# Side-chain replacements in a nanobody against the AP complex sigma subunit

The target is AP complex subunit sigma, or possibly one domain of it: MMLFMLLFSRQGKLRLQKWYMAYPDKVKKKITRELVTTILARKPKMCSFLEWKDCKIVYKRYASLYFCCAIEQNDNELLTLEIIHRYVELLDKYFGSVCELDIIFNFEKAYFILDELLIGGEIQETSKKNVLKAIASQDLLQEDEAVEGTLRDIGLL

The starting binder is a nanobody (VHH): QVQLQESGGGLVQAGGSLRLSCAVSGSITTIEGMGWYRQAPGKQREFVASIASDGRTNYRDSVKGRFTISRDNAKNTVYLQMNSLKPEDTAVYYCNAIIDDPVDPMFHHTYWGQGTQVTVSS

The predicted pose of the binder on its target:
Amino acid sequence: MMLFMLLFSRQGKLRLQKWYMAYPDKVKKKITRELVTTILARKPKMCSFLEWKDCKIVYKRYASLYFCCAIEQNDNELLTLEIIHRYVELLDKYFGSVCELDIIFNFEKAYFILDELLIGGEIQETSKKNVLKAIASQDLLQEDEAVEGTLRDIGLL
Amino acid sequence: QVQLQESGGGLVQAGGSLRLSCAVSGSITTIEGMGWYRQAPGKQREFVASIASDGRTNYRDSVKGRFTISRDNAKNTVYLQMNSLKPEDTAVYYCNAIIDDPVDPMFHHTYWGQGTQVTVSS
């Protein structure tokens, strides 16, 4: 089970937060400060995994954003990293870039894309085809023949 | 307390222009960015345009080339110049601002204006 996901900038500014555990707001802020500080202090070549408190942290930087997931000890880190890659690909397809302030100003669509991958902290769909179809049916990509063409090009249709 | 006040809405003929303004007042720390959204009756609020503190802009595809967002940092004011207006641009236009938390600038808050009506007649 994924416990939460945080997106933050290289300057330590929180840009998106999704919590699958019910924490008080003070606890969420404390977790956020500790994790952002810890991750930004790591050298660039350090691995994408770390142990933190009673959970595993999977993180990756893409351009100016860090994508940080906390998962239970029995959850799969490599699958979690794949979810991060999928989310980045979908954000890039939809927004044309993975820009921190575009996430904030388009947060409803950023959260919708995330919710197609994860419900209640459980991985629901890892297939790009099915996520792109759900996005298209919500009219977020609006009759996007390029989306269907992309699905065919990568073998998902 | 942070307050946003929109102005410049009204009734205009198709093909016409309007300029919206949004001023931010009150206890303001750092403004990370400002933006415009719109909501037509029975529809969801939709993104229109944004401008970041570093001057980067972003637009909804349906308004690119017709709308221009700009800012006056000295007045904490953002503008939306709307040209070549169409009946489908009819909506209540809301501005927002993303402002750093006064205690911990790692966090931010989003503030909304009350909205200004834009009506484009054919």

Numbering is sequential along each chain and follows no antibody scheme. Target residues are always identified as such, and all others belong to the binder.

The site has two parts. Target Leu101, Ile104 and Phe105 form a hydrophobic helical patch, beside acidic target Asp102, that meets the nanobody's framework and its binding loops CDR2 and CDR3. Target Lys13, Leu14, Arg15, Lys29, Thr32 and Arg33 form a largely basic surface that receives CDR3 and Glu32 of CDR1. All structures and outcomes here are computed, with no affinity measurements behind them.

1. The variant p.Asn58Arg replaces a CDR2 asparagine that hydrogen-bonds to target Asp102. It is predicted to stabilize the complex and becomes the best design so far. Arg58 forms a salt bridge with target Asp102, lies against it, and hydrogen-bonds to the backbone of target Phe95, Gly96 and Ser97. Its charge and reach probably outweigh the loss of Phe47's packing against target Phe105 and Asn106.

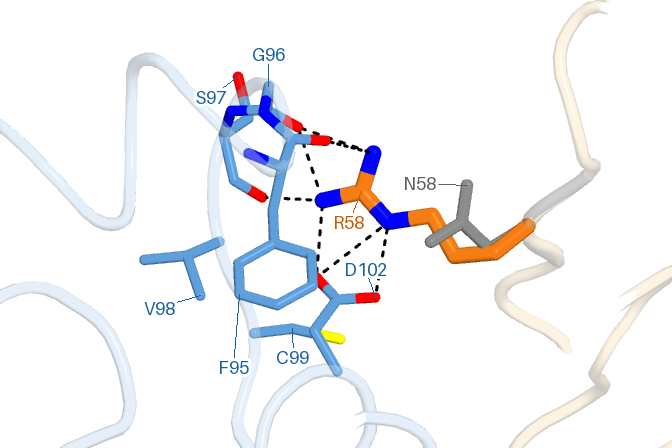
The p.Asn58Arg replacement, with the earlier binder overlaid on the new pose, shows the old side chain in gray, the new in orange, and target Phe95 to Cys99 and Asp102 in blue. In every panel, a dashed line is a polar contact in that particular model; the description keeps to bonds found in a majority of the models.

2. In CDR3, p.Met106Ile alters a residue that pairs its backbone with target Leu14 and rests against target Thr32, Arg33 and Val36. Predicted binding is essentially unchanged, and methionine stays. Isoleucine keeps the backbone bond but packs only against target Arg33, while Phe47 regains target Phe105. Methionine's wider reach therefore seems dispensable.

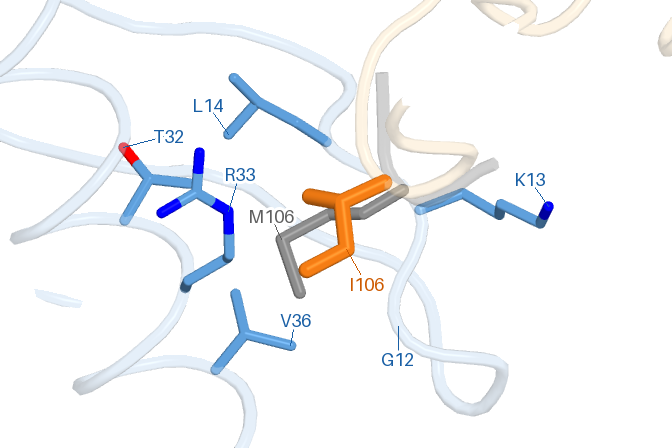
The p.Met106Ile replacement is shown with target Leu14, Thr32, Arg33 and Val36.

3. The replacement p.Thr29Ser shortens a CDR1 residue that makes no lasting contact with the target. Predicted stability is about the same, and the change is not kept. Serine makes no lasting contact either, so the missing methyl group presumably matters little.

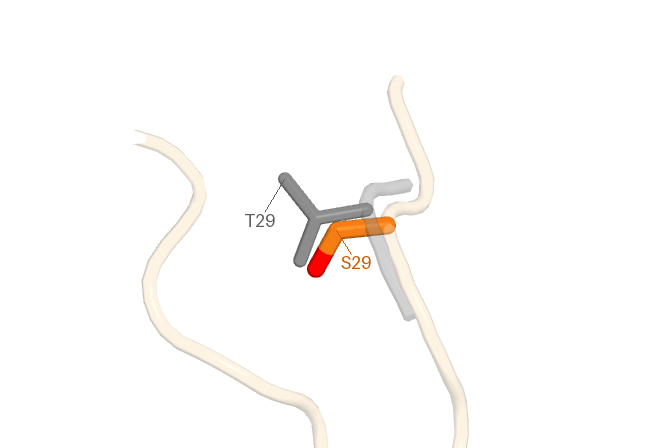
The p.Thr29Ser replacement has no target residue near enough to draw.

4. The variant p.Ser53Ile/p.Phe107Trp/p.His108Met changes CDR2 and CDR3 together. Ser53 has no consistent partner, Phe107 lies against target Leu14 and Lys29, and His108 against target Ile104. It is a far poorer predicted binder and is dropped. Its placement is too uncertain to assign contacts. Tryptophan may be too bulky at 107, but no single replacement can be blamed.

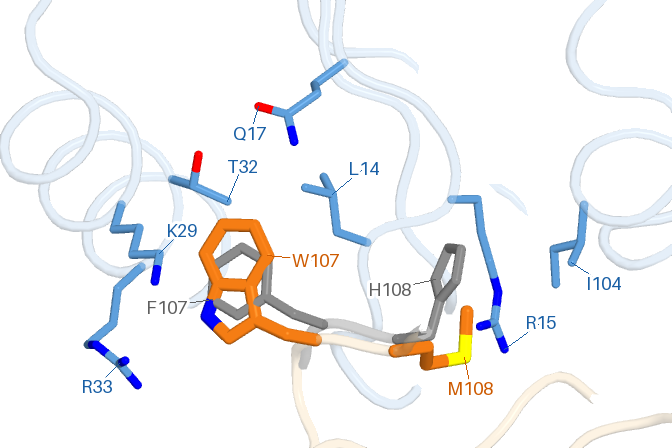
The p.Phe107Trp/p.His108Met replacements appear with target Leu14, Lys29, Thr32 and Ile104.

5. In p.Met34Phe/p.Ala52Ser/p.Met106Ile, the original Met34 of CDR1 grazes target Phe105, Ala52 of CDR2 sits against target Leu101, and Met106 contacts target Leu14, Thr32, Arg33 and Val36. The combination is predicted to stabilize the complex, and all three replacements are carried forward. Phe34 and Ser52 only brush those same partners, Ile106 behaves as in variant 2, and Phe47 recovers target Phe105 and Asn106. Since p.Met106Ile alone is neutral, the gain may involve the other replacements reseating the framework, although their own contacts do not explain it.

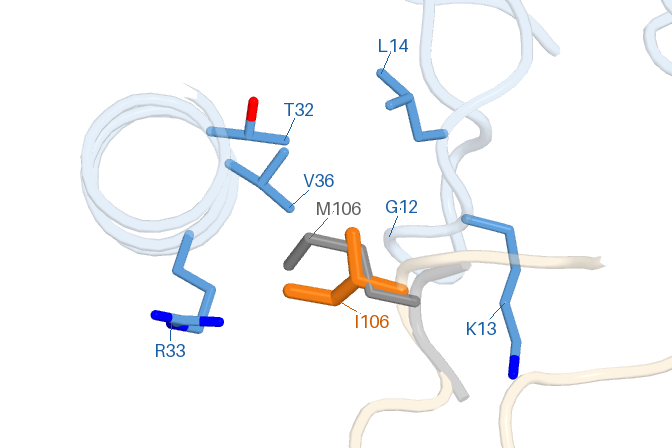
The p.Met106Ile replacement is drawn beside target Leu14, Thr32, Arg33 and Val36.

6. The variant p.Ile98Tyr/p.Ile106Ser/p.Phe107Asp replaces hydrophobic CDR3 residues. Ile98 touches target Ile104 and Phe105, Ile106 meets target Leu14 and Arg33, and Phe107 covers target Leu14, Lys29 and Thr32. It is predicted to destabilize the complex greatly and is discarded. No reliable binding geometry emerges, plausibly because nonpolar packing is disturbed on both parts of the site.

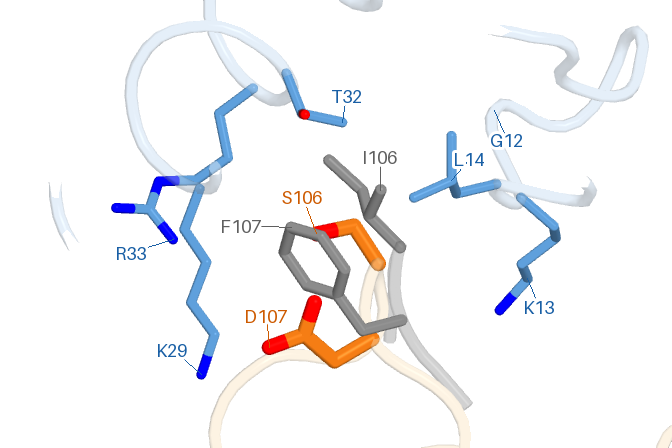
The p.Ile106Ser/p.Phe107Asp replacements are overlaid on the earlier pose near target Leu14, Lys29, Thr32 and Arg33.

7. The reversion p.Arg58Asn removes the arginine that links target Asp102 to the backbone of target Phe95, Gly96 and Ser97. The result is a poorer predicted binder, so arginine stays. Asparagine offers only a hydrogen bond to target Asp102, which supports the reading of variant 1 in a new background.

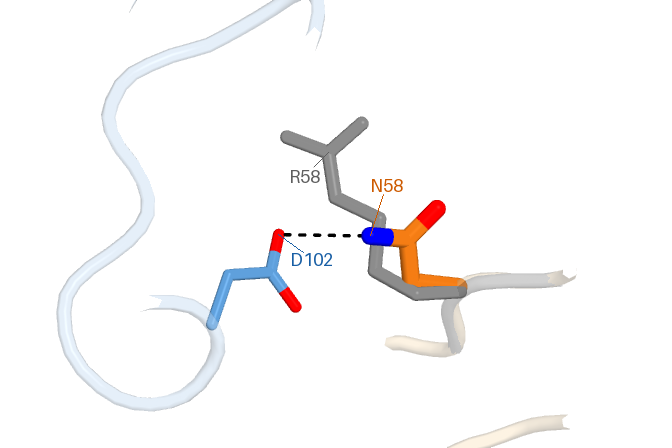
The p.Arg58Asn replacement faces target Asp102, with the earlier binder overlaid on the new pose.

8. The variant p.Gly33Trp/p.Arg58Lys/p.Ile106Trp spans all three loops. Gly33 skims target Phe105, Arg58 engages target Asp102 and the neighbouring loop backbone, and Ile106 meets target Leu14 and Arg33. Predicted stability falls sharply, and the variant is set aside. Its contacts cannot be modelled with confidence. The tryptophans may crowd the interface, and lysine lacks arginine's broad hydrogen-bonding head, but these effects are not separated.

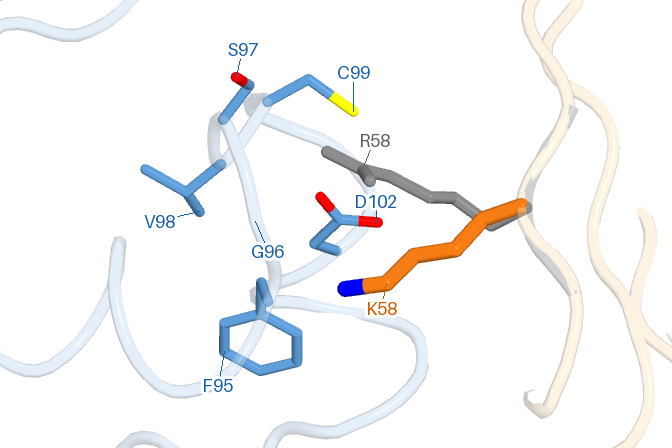
The p.Arg58Lys replacement is overlaid on the earlier pose beside target Phe95 to Cys99 and Asp102.

9. On its own, p.Phe107Asp removes the ring lying against target Leu14, Lys29 and Thr32. This gives a far poorer predicted binder, and phenylalanine is retained. No dependable arrangement of the complex is found. Despite the basic surroundings, this spot appears to need nonpolar surface, which suits leucine and the hydrocarbon stem of lysine. This replacement alone could account for the outcome of variant 6.

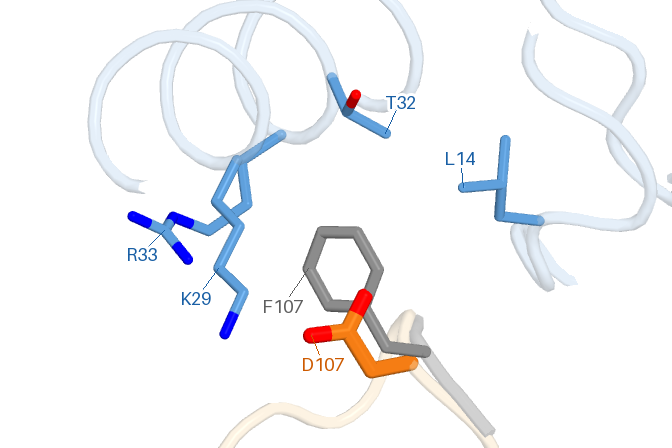
The p.Phe107Asp replacement is overlaid on the earlier pose among target Leu14, Lys29, Thr32 and Arg33.

10. The replacement p.His108Trp enlarges a CDR3 residue resting on target Ile104. It is predicted to destabilize the complex and is not kept. Tryptophan preserves that packing and hydrogen-bonds to the backbone of target Leu14, while Ile106 reaches target Val36. These added contacts leave the loss unexplained.

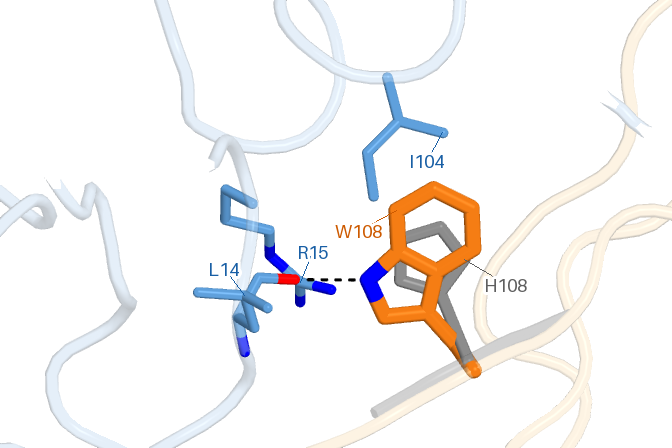
The p.His108Trp replacement appears with target Leu14, Arg15 and Ile104, the earlier binder overlaid on the new pose.

11. In p.Glu32Asp/p.Ile106Val/p.Phe107Ile, each side chain becomes smaller. Glu32 forms salt bridges with target Lys13 and Arg15, Ile106 contacts target Leu14 and Arg33, and Phe107 contacts target Leu14, Lys29 and Thr32. The variant is a much poorer predicted binder and is dropped. It cannot be placed reliably on the target, suggesting that reach and shape matter in at least one of these positions, even with charge and hydrophobic character preserved.

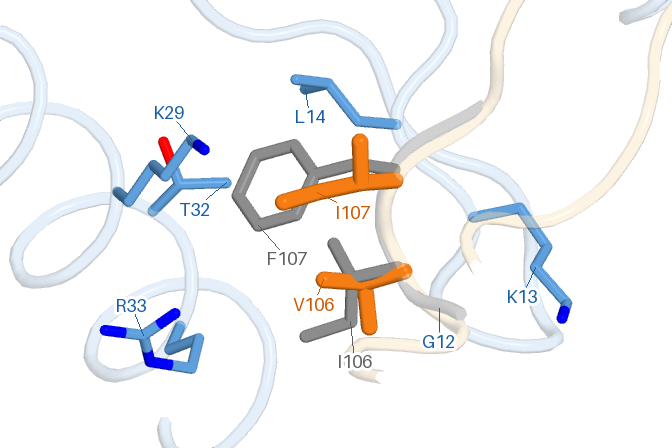
The p.Ile106Val/p.Phe107Ile replacements are overlaid on the earlier pose near target Leu14, Lys29, Thr32 and Arg33.

12. With p.Arg58Ser, a small polar residue replaces the arginine spanning target Asp102 and the backbone of target Phe95 to Ser97. The modelled complex is destabilized, and arginine stays. Serine hydrogen-bonds to target Asp102, and Glu32 gains packing against target Lys13. Like asparagine, serine probably lacks the necessary length and charge.

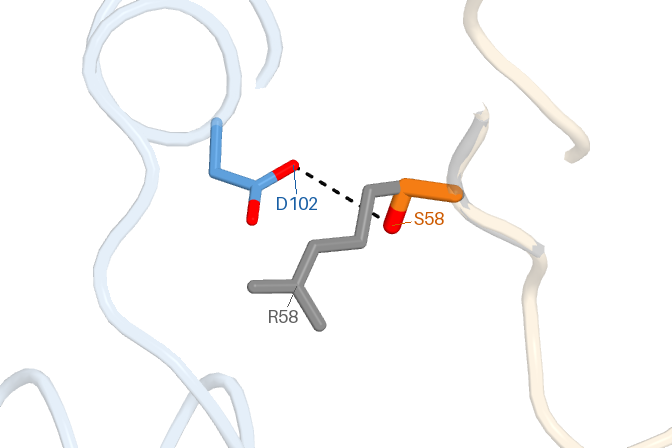
The p.Arg58Ser replacement faces target Asp102, with the earlier binder overlaid on the new pose.

13. In CDR2, p.Ser50Leu enlarges a residue lying against target Phe105. The variant is a poorer predicted binder and is not adopted. Leucine touches target Leu101 and Phe105, but Phe47 loses target Phe105 and Asn106, and His108 loses target Ile104. The extra bulk seems to displace other packing.

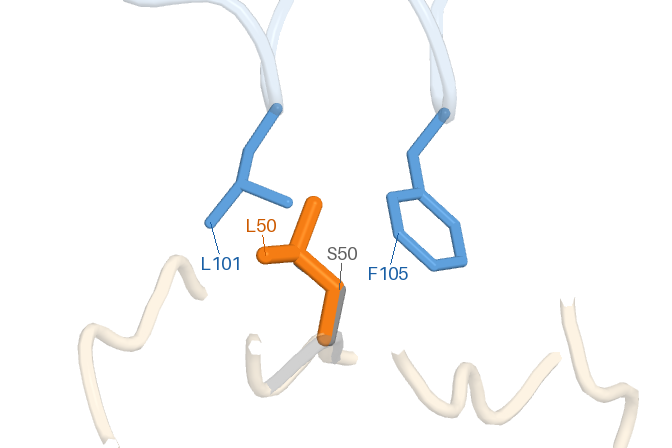
The p.Ser50Leu replacement appears with target Leu101 and Phe105, the earlier binder overlaid on the new pose.

14. At the base of CDR3, p.Asn96Met replaces a polar residue in marginal contact with target Phe105. It is predicted to stabilize the complex and joins the best design so far. Methionine packs against that ring, and framework Gln44 meets target Gln142. Meanwhile, Glu32 loses its salt bridge to target Lys13, Tyr37 its packing with target Phe105, and Phe47 its packing with target Asn106. Flexible nonpolar cover for the ring probably outweighs these losses.

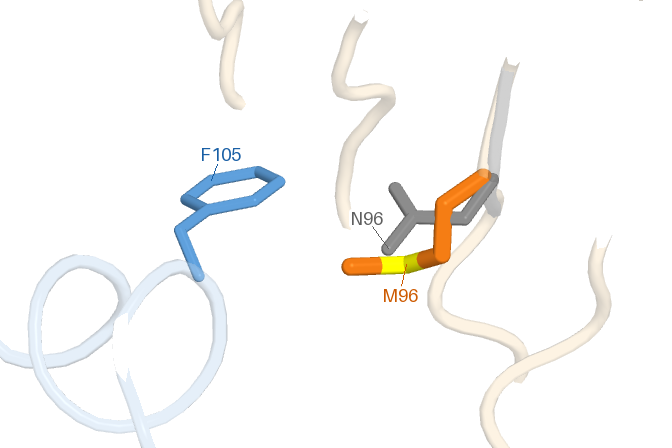
The p.Asn96Met replacement faces target Phe105, with the earlier binder overlaid on the new pose.

15. The replacement p.Ile98Leu moves the branch point of a side chain touching target Ile104 and Phe105. Predicted stability declines, so isoleucine remains. Leucine keeps only target Ile104, suggesting that isoleucine's shape is what lets it reach both.

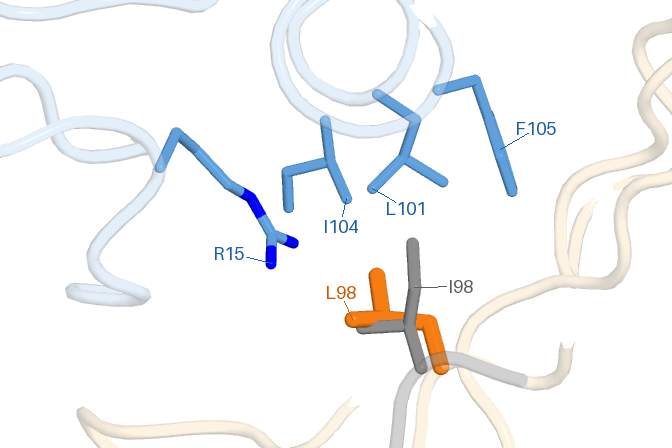
The p.Ile98Leu replacement is shown with target Arg15, Leu101, Ile104 and Phe105.

16. In CDR3, p.Thr110Ser takes a methyl group from a residue that lightly touches target Ile104. It is predicted to destabilize the complex and is not kept. Serine has no lasting target contact, and the binder shifts position. Threonine may help support the loop, since so light a contact hardly explains the result.

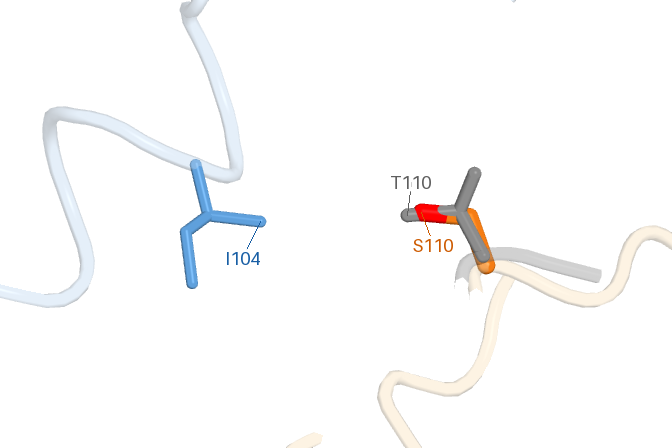
The p.Thr110Ser replacement is drawn with target Ile104.

17. The replacement p.Thr29Ser recurs in the current background, where Thr29 still has no consistent target partner. Predicted binding is about level, and threonine stays. Serine also lacks a partner, consistent with a position outside the interface.

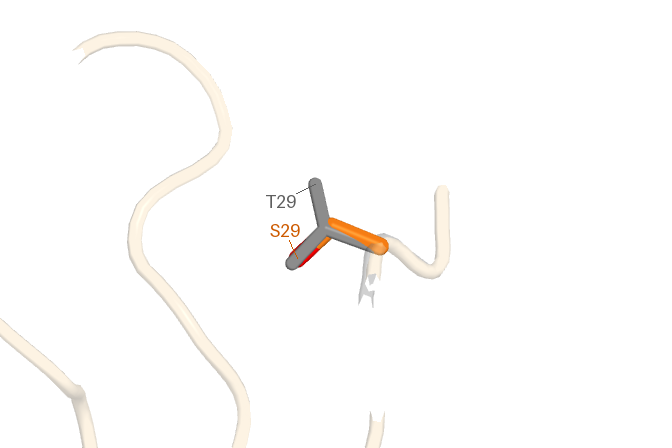
The p.Thr29Ser replacement is shown with no target residue in drawing range.

The best design overall is variant 14, which carries p.Met34Phe/p.Ala52Ser/p.Asn58Arg/p.Asn96Met/p.Met106Ile. It is a far better predicted binder than the starting nanobody, and its interface is modelled with confidence.

Its sequence is: QVQLQESGGGLVQAGGSLRLSCAVSGSITTIEGFGWYRQAPGKQREFVASISSDGRTRYRDSVKGRFTISRDNAKNTVYLQMNSLKPEDTAVYYCMAIIDDPVDPIFHHTYWGQGTQVTVSS

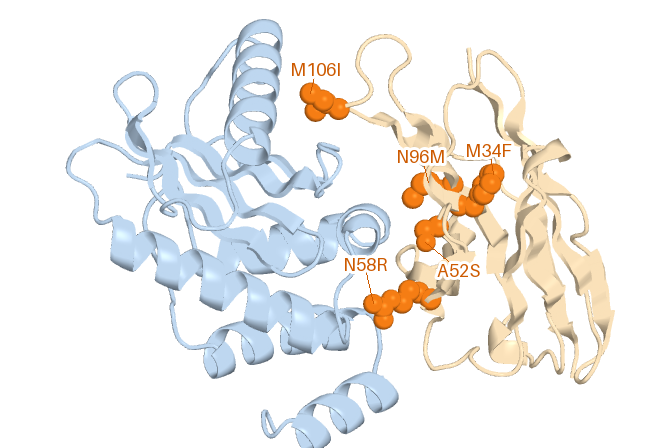
The whole final complex shows the target in pale blue and the binder in pale orange, with side chains that differ from the start as orange spheres.

On the helical patch, the predictions favor closely fitted nonpolar cover for target Ile104 and Phe105. Met96 and Ile98 supply it alongside Phe47, with a small Ser50 nearby and Tyr37 hydrogen-bonded to the target backbone. At 58 they favor arginine, which reaches both target Asp102 and the adjacent loop. On the basic surface they favor Phe107, while position 106 accepts methionine or isoleucine, each keeping the backbone bond to target Leu14. Glu32, Asp100 and Asp104 pair with target Arg15, Lys13 and Arg33 respectively, although no variant isolates their contributions.

The predictions disfavor aspartate at 107, short neutral residues at 58, leucine at 50 or 98, tryptophan at 108 and serine at 110. For this target, they favor side chains that fit the local shape and chemistry over those that simply add bulk or contacts.